User: The target is UPF0235 protein DRJ52_04090 from a Thermoprotei archaeon.

Target sequence: MANYLIEDRDGVFLKVMVKSRAKANRIVGVEGDYLVVEIAAPPTAGRANTELLKFLRKELGVSQIAIIRGMRSRDKILFLRDADPAKVREAIEKILGESS

Starting minibinder: MNFLKFMKPESREEYIELAKEFANDYRGYKRKLENDSGKLTEEQKKQIRFLMYVAKEQYREVKRALQ

This is the structural model for those sequences.
């Protein structure tokens, strides 16, 4: 079972694999324990990271997201402050083509 | 908060490099807030302050592990 979402008392941790230089921002699928996210930005000078956080804040309906691991790697751990794990999981599963 | 559980340094040198990275991240976010405050919305400032908080906590966790 894919283990990309880790619940915490203070929010949610997401394991994300970023594919930069994509044609559009989208949540694409799961590879191993990582949620695969395509980002329409180059990986340089923090551009892909900035776009990733902006995209996920809107897509998942959360206000504060930080990269806590993998700032310079495509394999990242994100912290979603005060996020409800059930709502985040539901949003991701709906995007990936699973419905209630 | 325990961010260190997602960092798997295997040597003292790796801990030191992480501390340098987090300190640099903190300073970069602080400079952004100071230099661009007139250009930032309140929501943008809130996000940057959160990034500073995370970098500072990660730095503290690494420093404690080095003691």

Reply: Every structure and outcome here is computed, and none has been confirmed by experiment.

User: The first candidate makes the binder mutations M7→Q and F50→S. M7 rests on target R69, and F50 on target Q64, I65, A66, F79 and R81. Would you expect the binder's hold to loosen?

Reply: Yes, the predicted hold loosens greatly, so the starting sequence remains the working design. No reliable binding arrangement emerges. Serine probably cannot fill the ring's space, though either mutation could be responsible.

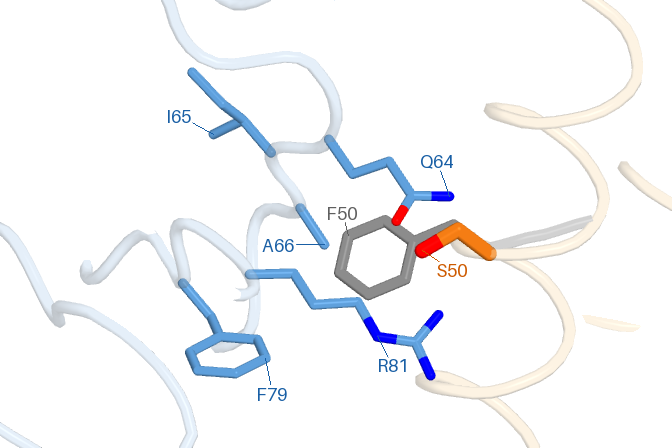
F50→S overlaid on the earlier pose, with the old side chain gray, the new one orange, and target residues including A66 and F79 blue. The close-ups each come from a single predicted structure, whose polar contacts are dashed; the discussion ignores those that don't recur across predictions.

User: Binder D25 grazes target M71, while binder Q47 leans on target R57 and hydrogen-bonds to the I65 backbone. True or false: D25→Y with Q47→V would outperform the working design.

Reply: False, it is predicted to underperform badly, and its placement is uncertain. Valine cannot make glutamine's side-chain hydrogen bond, but the bulky tyrosine may also interfere.

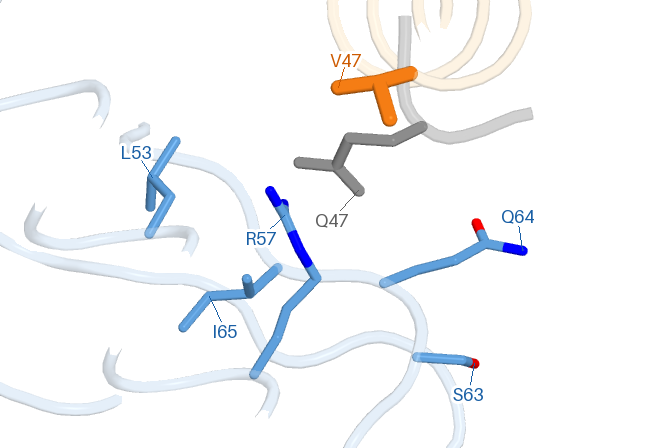
Q47→V beside target R57 and I65.

User: Does Q47→F alone, replacing that same partner of target R57 and I65, weaken or strengthen the grip?

Reply: It sharply weakens the modelled grip, leaving no dependable complex. A large nonpolar ring seems ill suited to a spot where the target's backbone offers a hydrogen bond.

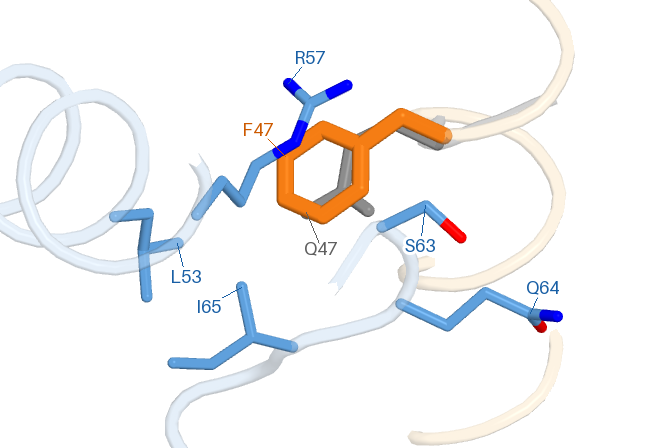
Q47→F near target L53, R57 and I65.

User: How do Q47→E and F50→Y affect recognition? Both original residues sit on the binder's third helix, meeting the target strand around I65.

Reply: Predicted recognition suffers severely, with no clear docking. Glutamate loses the amide's hydrogen-bond donor, and tyrosine adds a hydroxyl to a possibly snug site. Either could explain it.

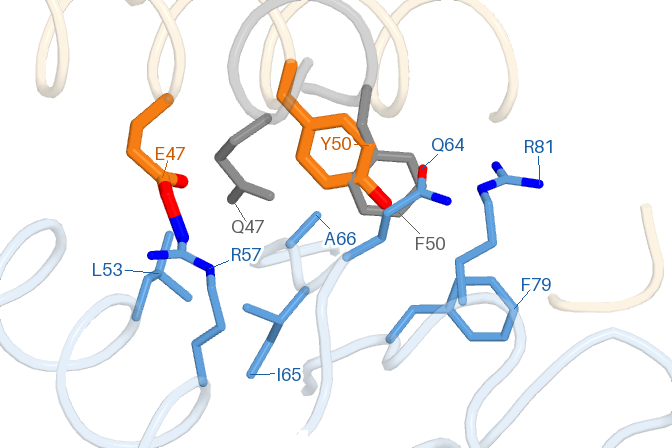
F50→Y and Q47→E with target R57, I65, A66 and F79.

User: Does F50→H alone, changing the ring that lies against target A66 and F79, outperform the working design?

Reply: No, it is expected to bind far worse, and it cannot be placed reliably. Histidine is aromatic but smaller and more polar, suggesting that this patch needs phenylalanine's hydrophobic surface.

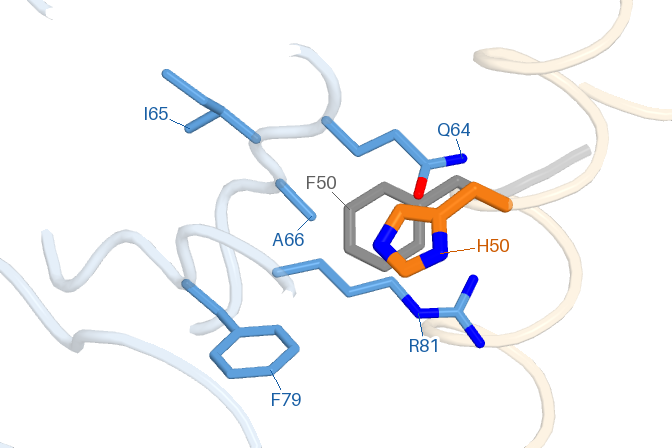
F50→H overlaid on the earlier pose, near target A66, F79 and R81.

User: K5, in the binder's first helix, forms a salt bridge with target D8. Is binding better after K5→Q, or not?

Reply: Better, by prediction, and Q5 joins the working design. It only brushes target I6 and F13, but hydrogen bonds appear from binder M1, N2 and Q47 to target D10, D8 and R57, respectively. These may outweigh losing the salt bridge and some packing by binder M1, F3 and F6.

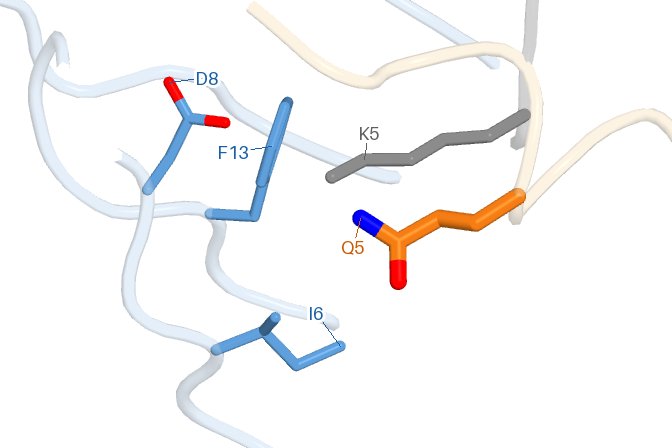
K5→Q beside target I6, D8 and F13.

User: Binder N2 now has a backbone hydrogen bond with target D8, and binder F6 touches target I6, F13 and I77. Would you expect N2→D with F6→Y to loosen the hold?

Reply: Yes, the computed hold loosens. The binder shifts, its D2 has no lasting contact, and its Y6 lies against target R69. Leaving the hydrophobic patch may be costly, as may placing an acid near target D8.

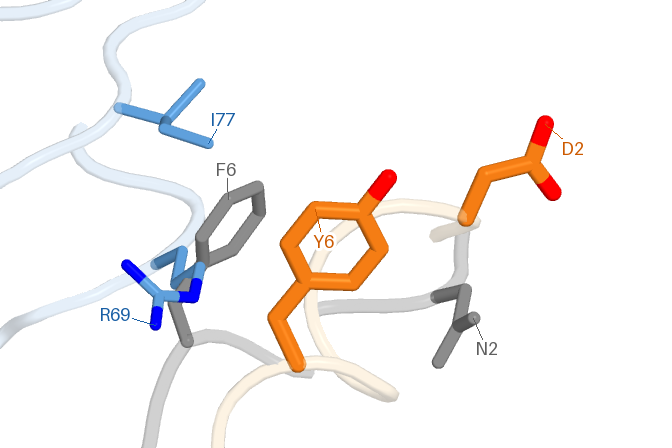
F6→Y and N2→D with target R69 and I77, the old binder overlaid on the new pose.

User: Binder F3 touches target F13, and binder F50 covers the patch around target A66. True or false: F3→M with F50→M would beat the working design.

Reply: False, predicted binding falls far behind, without a trustworthy arrangement. Flexible methionines may be poor substitutes for flat rings despite being hydrophobic, though the two effects cannot be separated.

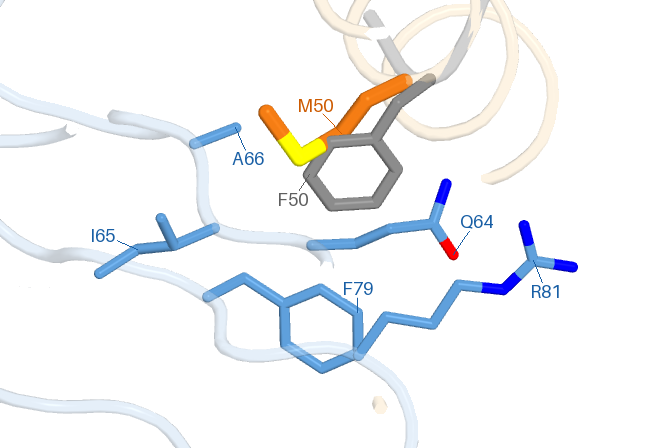
F50→M overlaid on the earlier pose, beside target A66 and F79.

User: Binder M1 touches target F13 and F79 and has a backbone hydrogen bond with D10. Binder Y53 rests on target R81. Do M1→E and Y53→D weaken or strengthen the grip?

Reply: They greatly weaken the predicted grip, and the binder's position becomes uncertain. Both trade packing surface for negative charge, which nearby target D10 might repel at binder position 1.

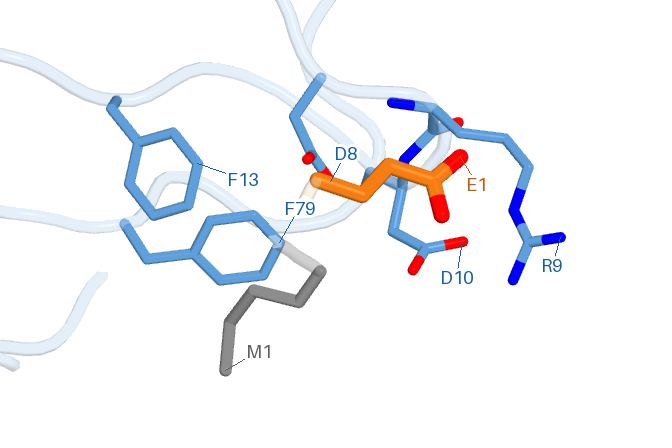
M1→E overlaid on the earlier pose, near target D10, F13 and F79.

User: Binder Q47 currently hydrogen-bonds to target R57 and the I65 backbone. What does Q47→K do to recognition?

Reply: Modelled recognition suffers heavily, and no convincing complex forms. Lysine would put a positive charge beside target R57 and probably cannot reproduce the amide's bonds.

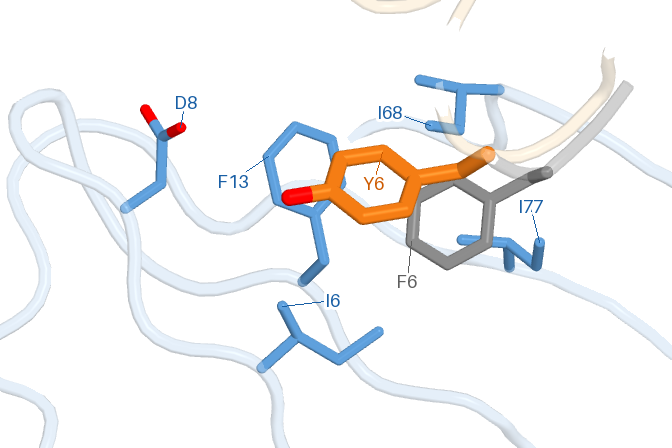
Q47→K beside target R57 and I65.

User: Binder Q5 skims target I6 and F13, while binder F50 sits against target Q64 through A66, F79 and R81. Does the candidate with Q5→R and F50→A outperform the working design?

Reply: No, it is predicted to do far worse, with no settled placement. Removing the ring likely leaves a gap, although arginine may contribute too.

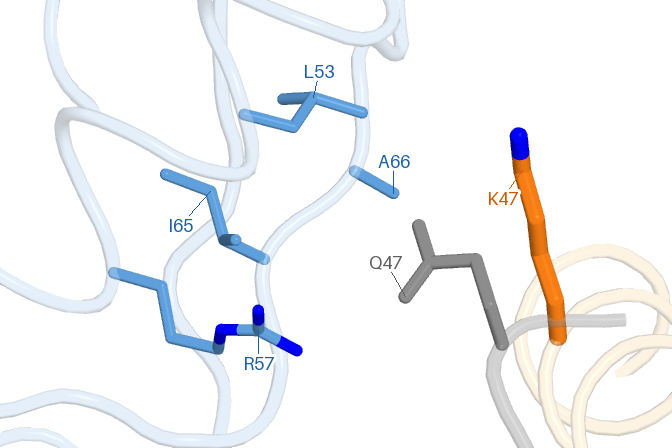
F50→A facing target A66, F79 and R81.

User: Is binding better after F6→Y alone, or not? The original ring contacts target I6, F13 and I77.

Reply: Not better. The prediction is worse. Binder Y6 keeps target I6 and F13 but loses I77, and the hydrogen bonds gained with K5→Q disappear. The added hydroxyl may fit awkwardly in this arrangement.

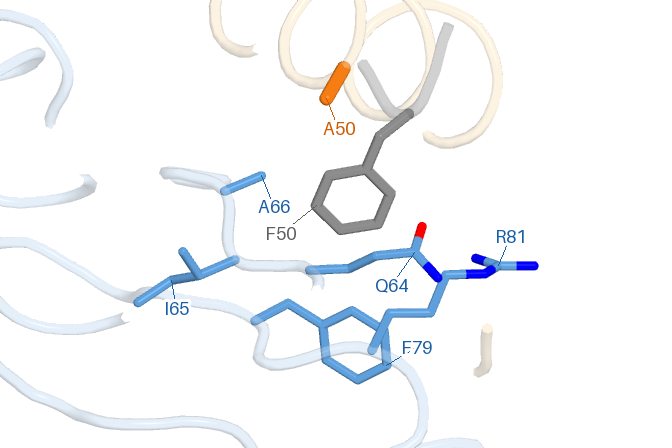
User: Binder F6 sits on that same patch, and binder M7 touches target R69. Would you expect F6→Y together with M7→A to loosen the hold?

Reply: No, the predicted hold tightens, and both mutations are kept. The binder shifts: its Y6 contacts target I6 and F13 and hydrogen-bonds to D8, while its A7 touches target R69 and makes a backbone hydrogen bond with it. The smaller neighbour may let tyrosine reach a polar partner, but M7→A is never tried alone.

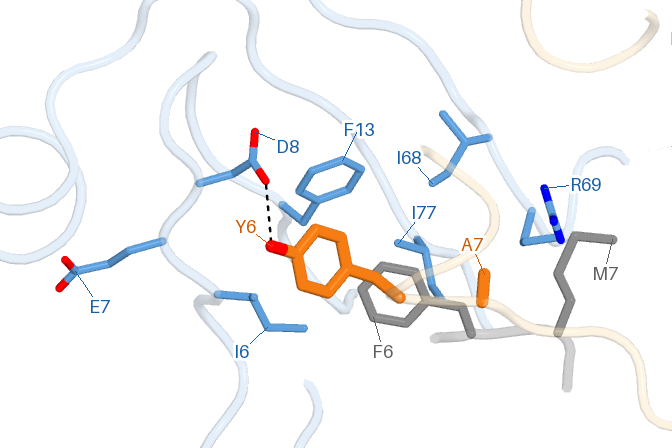
F6→Y and M7→A with target I6, D8, F13 and R69.

User: Binder G28 has no steady target contact, while binder Q58 touches target I68 and hydrogen-bonds to R69. True or false: G28→K with Q58→I would outperform the working design.

Reply: True, by a large predicted margin, so both carry forward. Binder I58 lies against target I68, while binder K28 still lacks a stable partner. Binder E14 gains a salt bridge with target R69, and binder F22 settles onto target I68 and M71. A better hydrophobic cluster is plausible, though neither mutation is isolated.

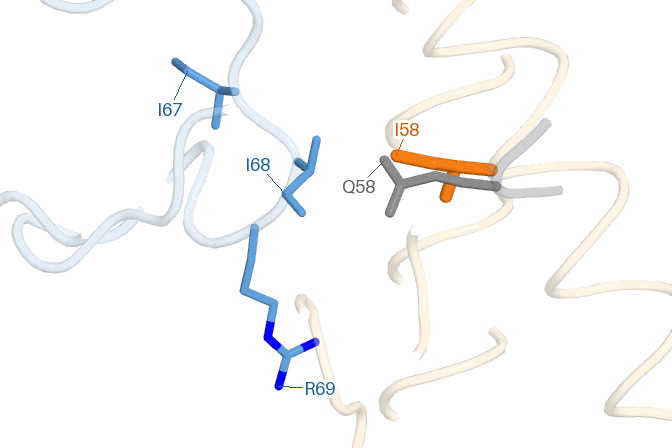
Q58→I beside target I67, I68 and R69.

User: Binder F22 now covers target I68 and M71, and binder Q47 meets target R57 and the I65 backbone. Do F22→H and Q47→A weaken or strengthen the grip?

Reply: They weaken the computed grip. H22 keeps both contacts and adds a hydrogen bond to the target's I68 backbone, but A47 loses the I65 bond and scarcely reaches R57. That loss, or histidine's polarity, may outweigh the gain.

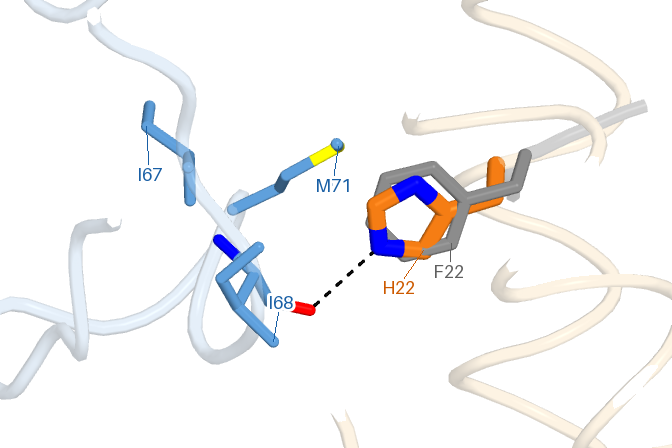
F22→H near target I68 and M71.

User: Binder I58 rests on target I68. How does I58→L affect recognition?

Reply: Predicted recognition suffers greatly. Leucine still touches target I68, but binder F22 loses target I68 and M71, and binder F3 loses target F13. Isoleucine's branching close to the backbone may support the surrounding packing.

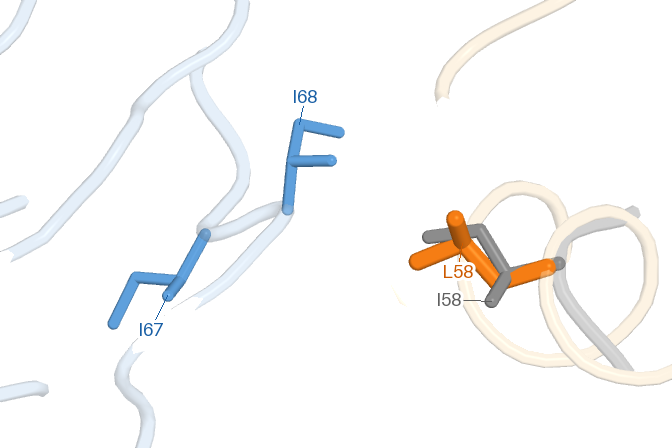
I58→L beside target I67 and I68.

User: Binder E14 forms a salt bridge with target R69, and binder V54 touches target A66. Does E14→D with V54→L outperform the working design?

Reply: No, it is expected to underperform badly, and no reliable complex emerges. Aspartate may be too short for the bridge, or leucine too large beside target A66.

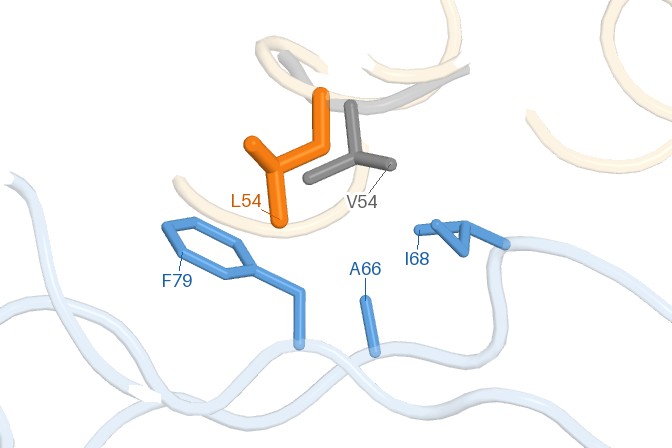
V54→L overlaid on the earlier pose, near target A66, I68 and F79.

User: Which design is best overall, and what does this target want?

Reply: The best carries K5→Q, F6→Y, M7→A, G28→K and Q58→I, and is predicted to bind far better than the start.

Final sequence: MNFLQYAKPESREEYIELAKEFANDYRKYKRKLENDSGKLTEEQKKQIRFLMYVAKEIYREVKRALQ

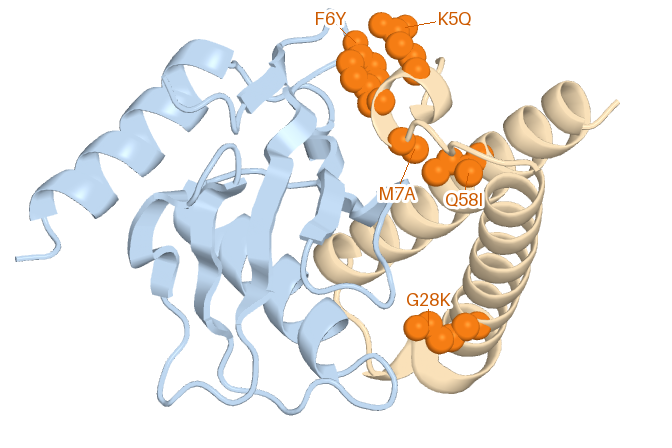
The final complex, with the target pale blue, the binder pale orange and the changed side chains as orange spheres.

The predictions favor a third helix with phenylalanine at 50 over target A66 and F79, glutamine at 47 bonding to the target's I65 backbone, and isoleucine at 58 against target I68. Every candidate replacing F50 or Q47 fares worse, though many carry a second mutation.

Near the binder's N terminus, they favor glutamine over lysine at 5, and tyrosine at 6 when paired with alanine at 7. Paired mutations more tentatively support keeping the binder's hydrophobic M1, F3 and F22, compact V54, and E14 opposite target R69.

The clearest things to avoid are histidine at 50, phenylalanine or lysine at 47, and leucine at 58.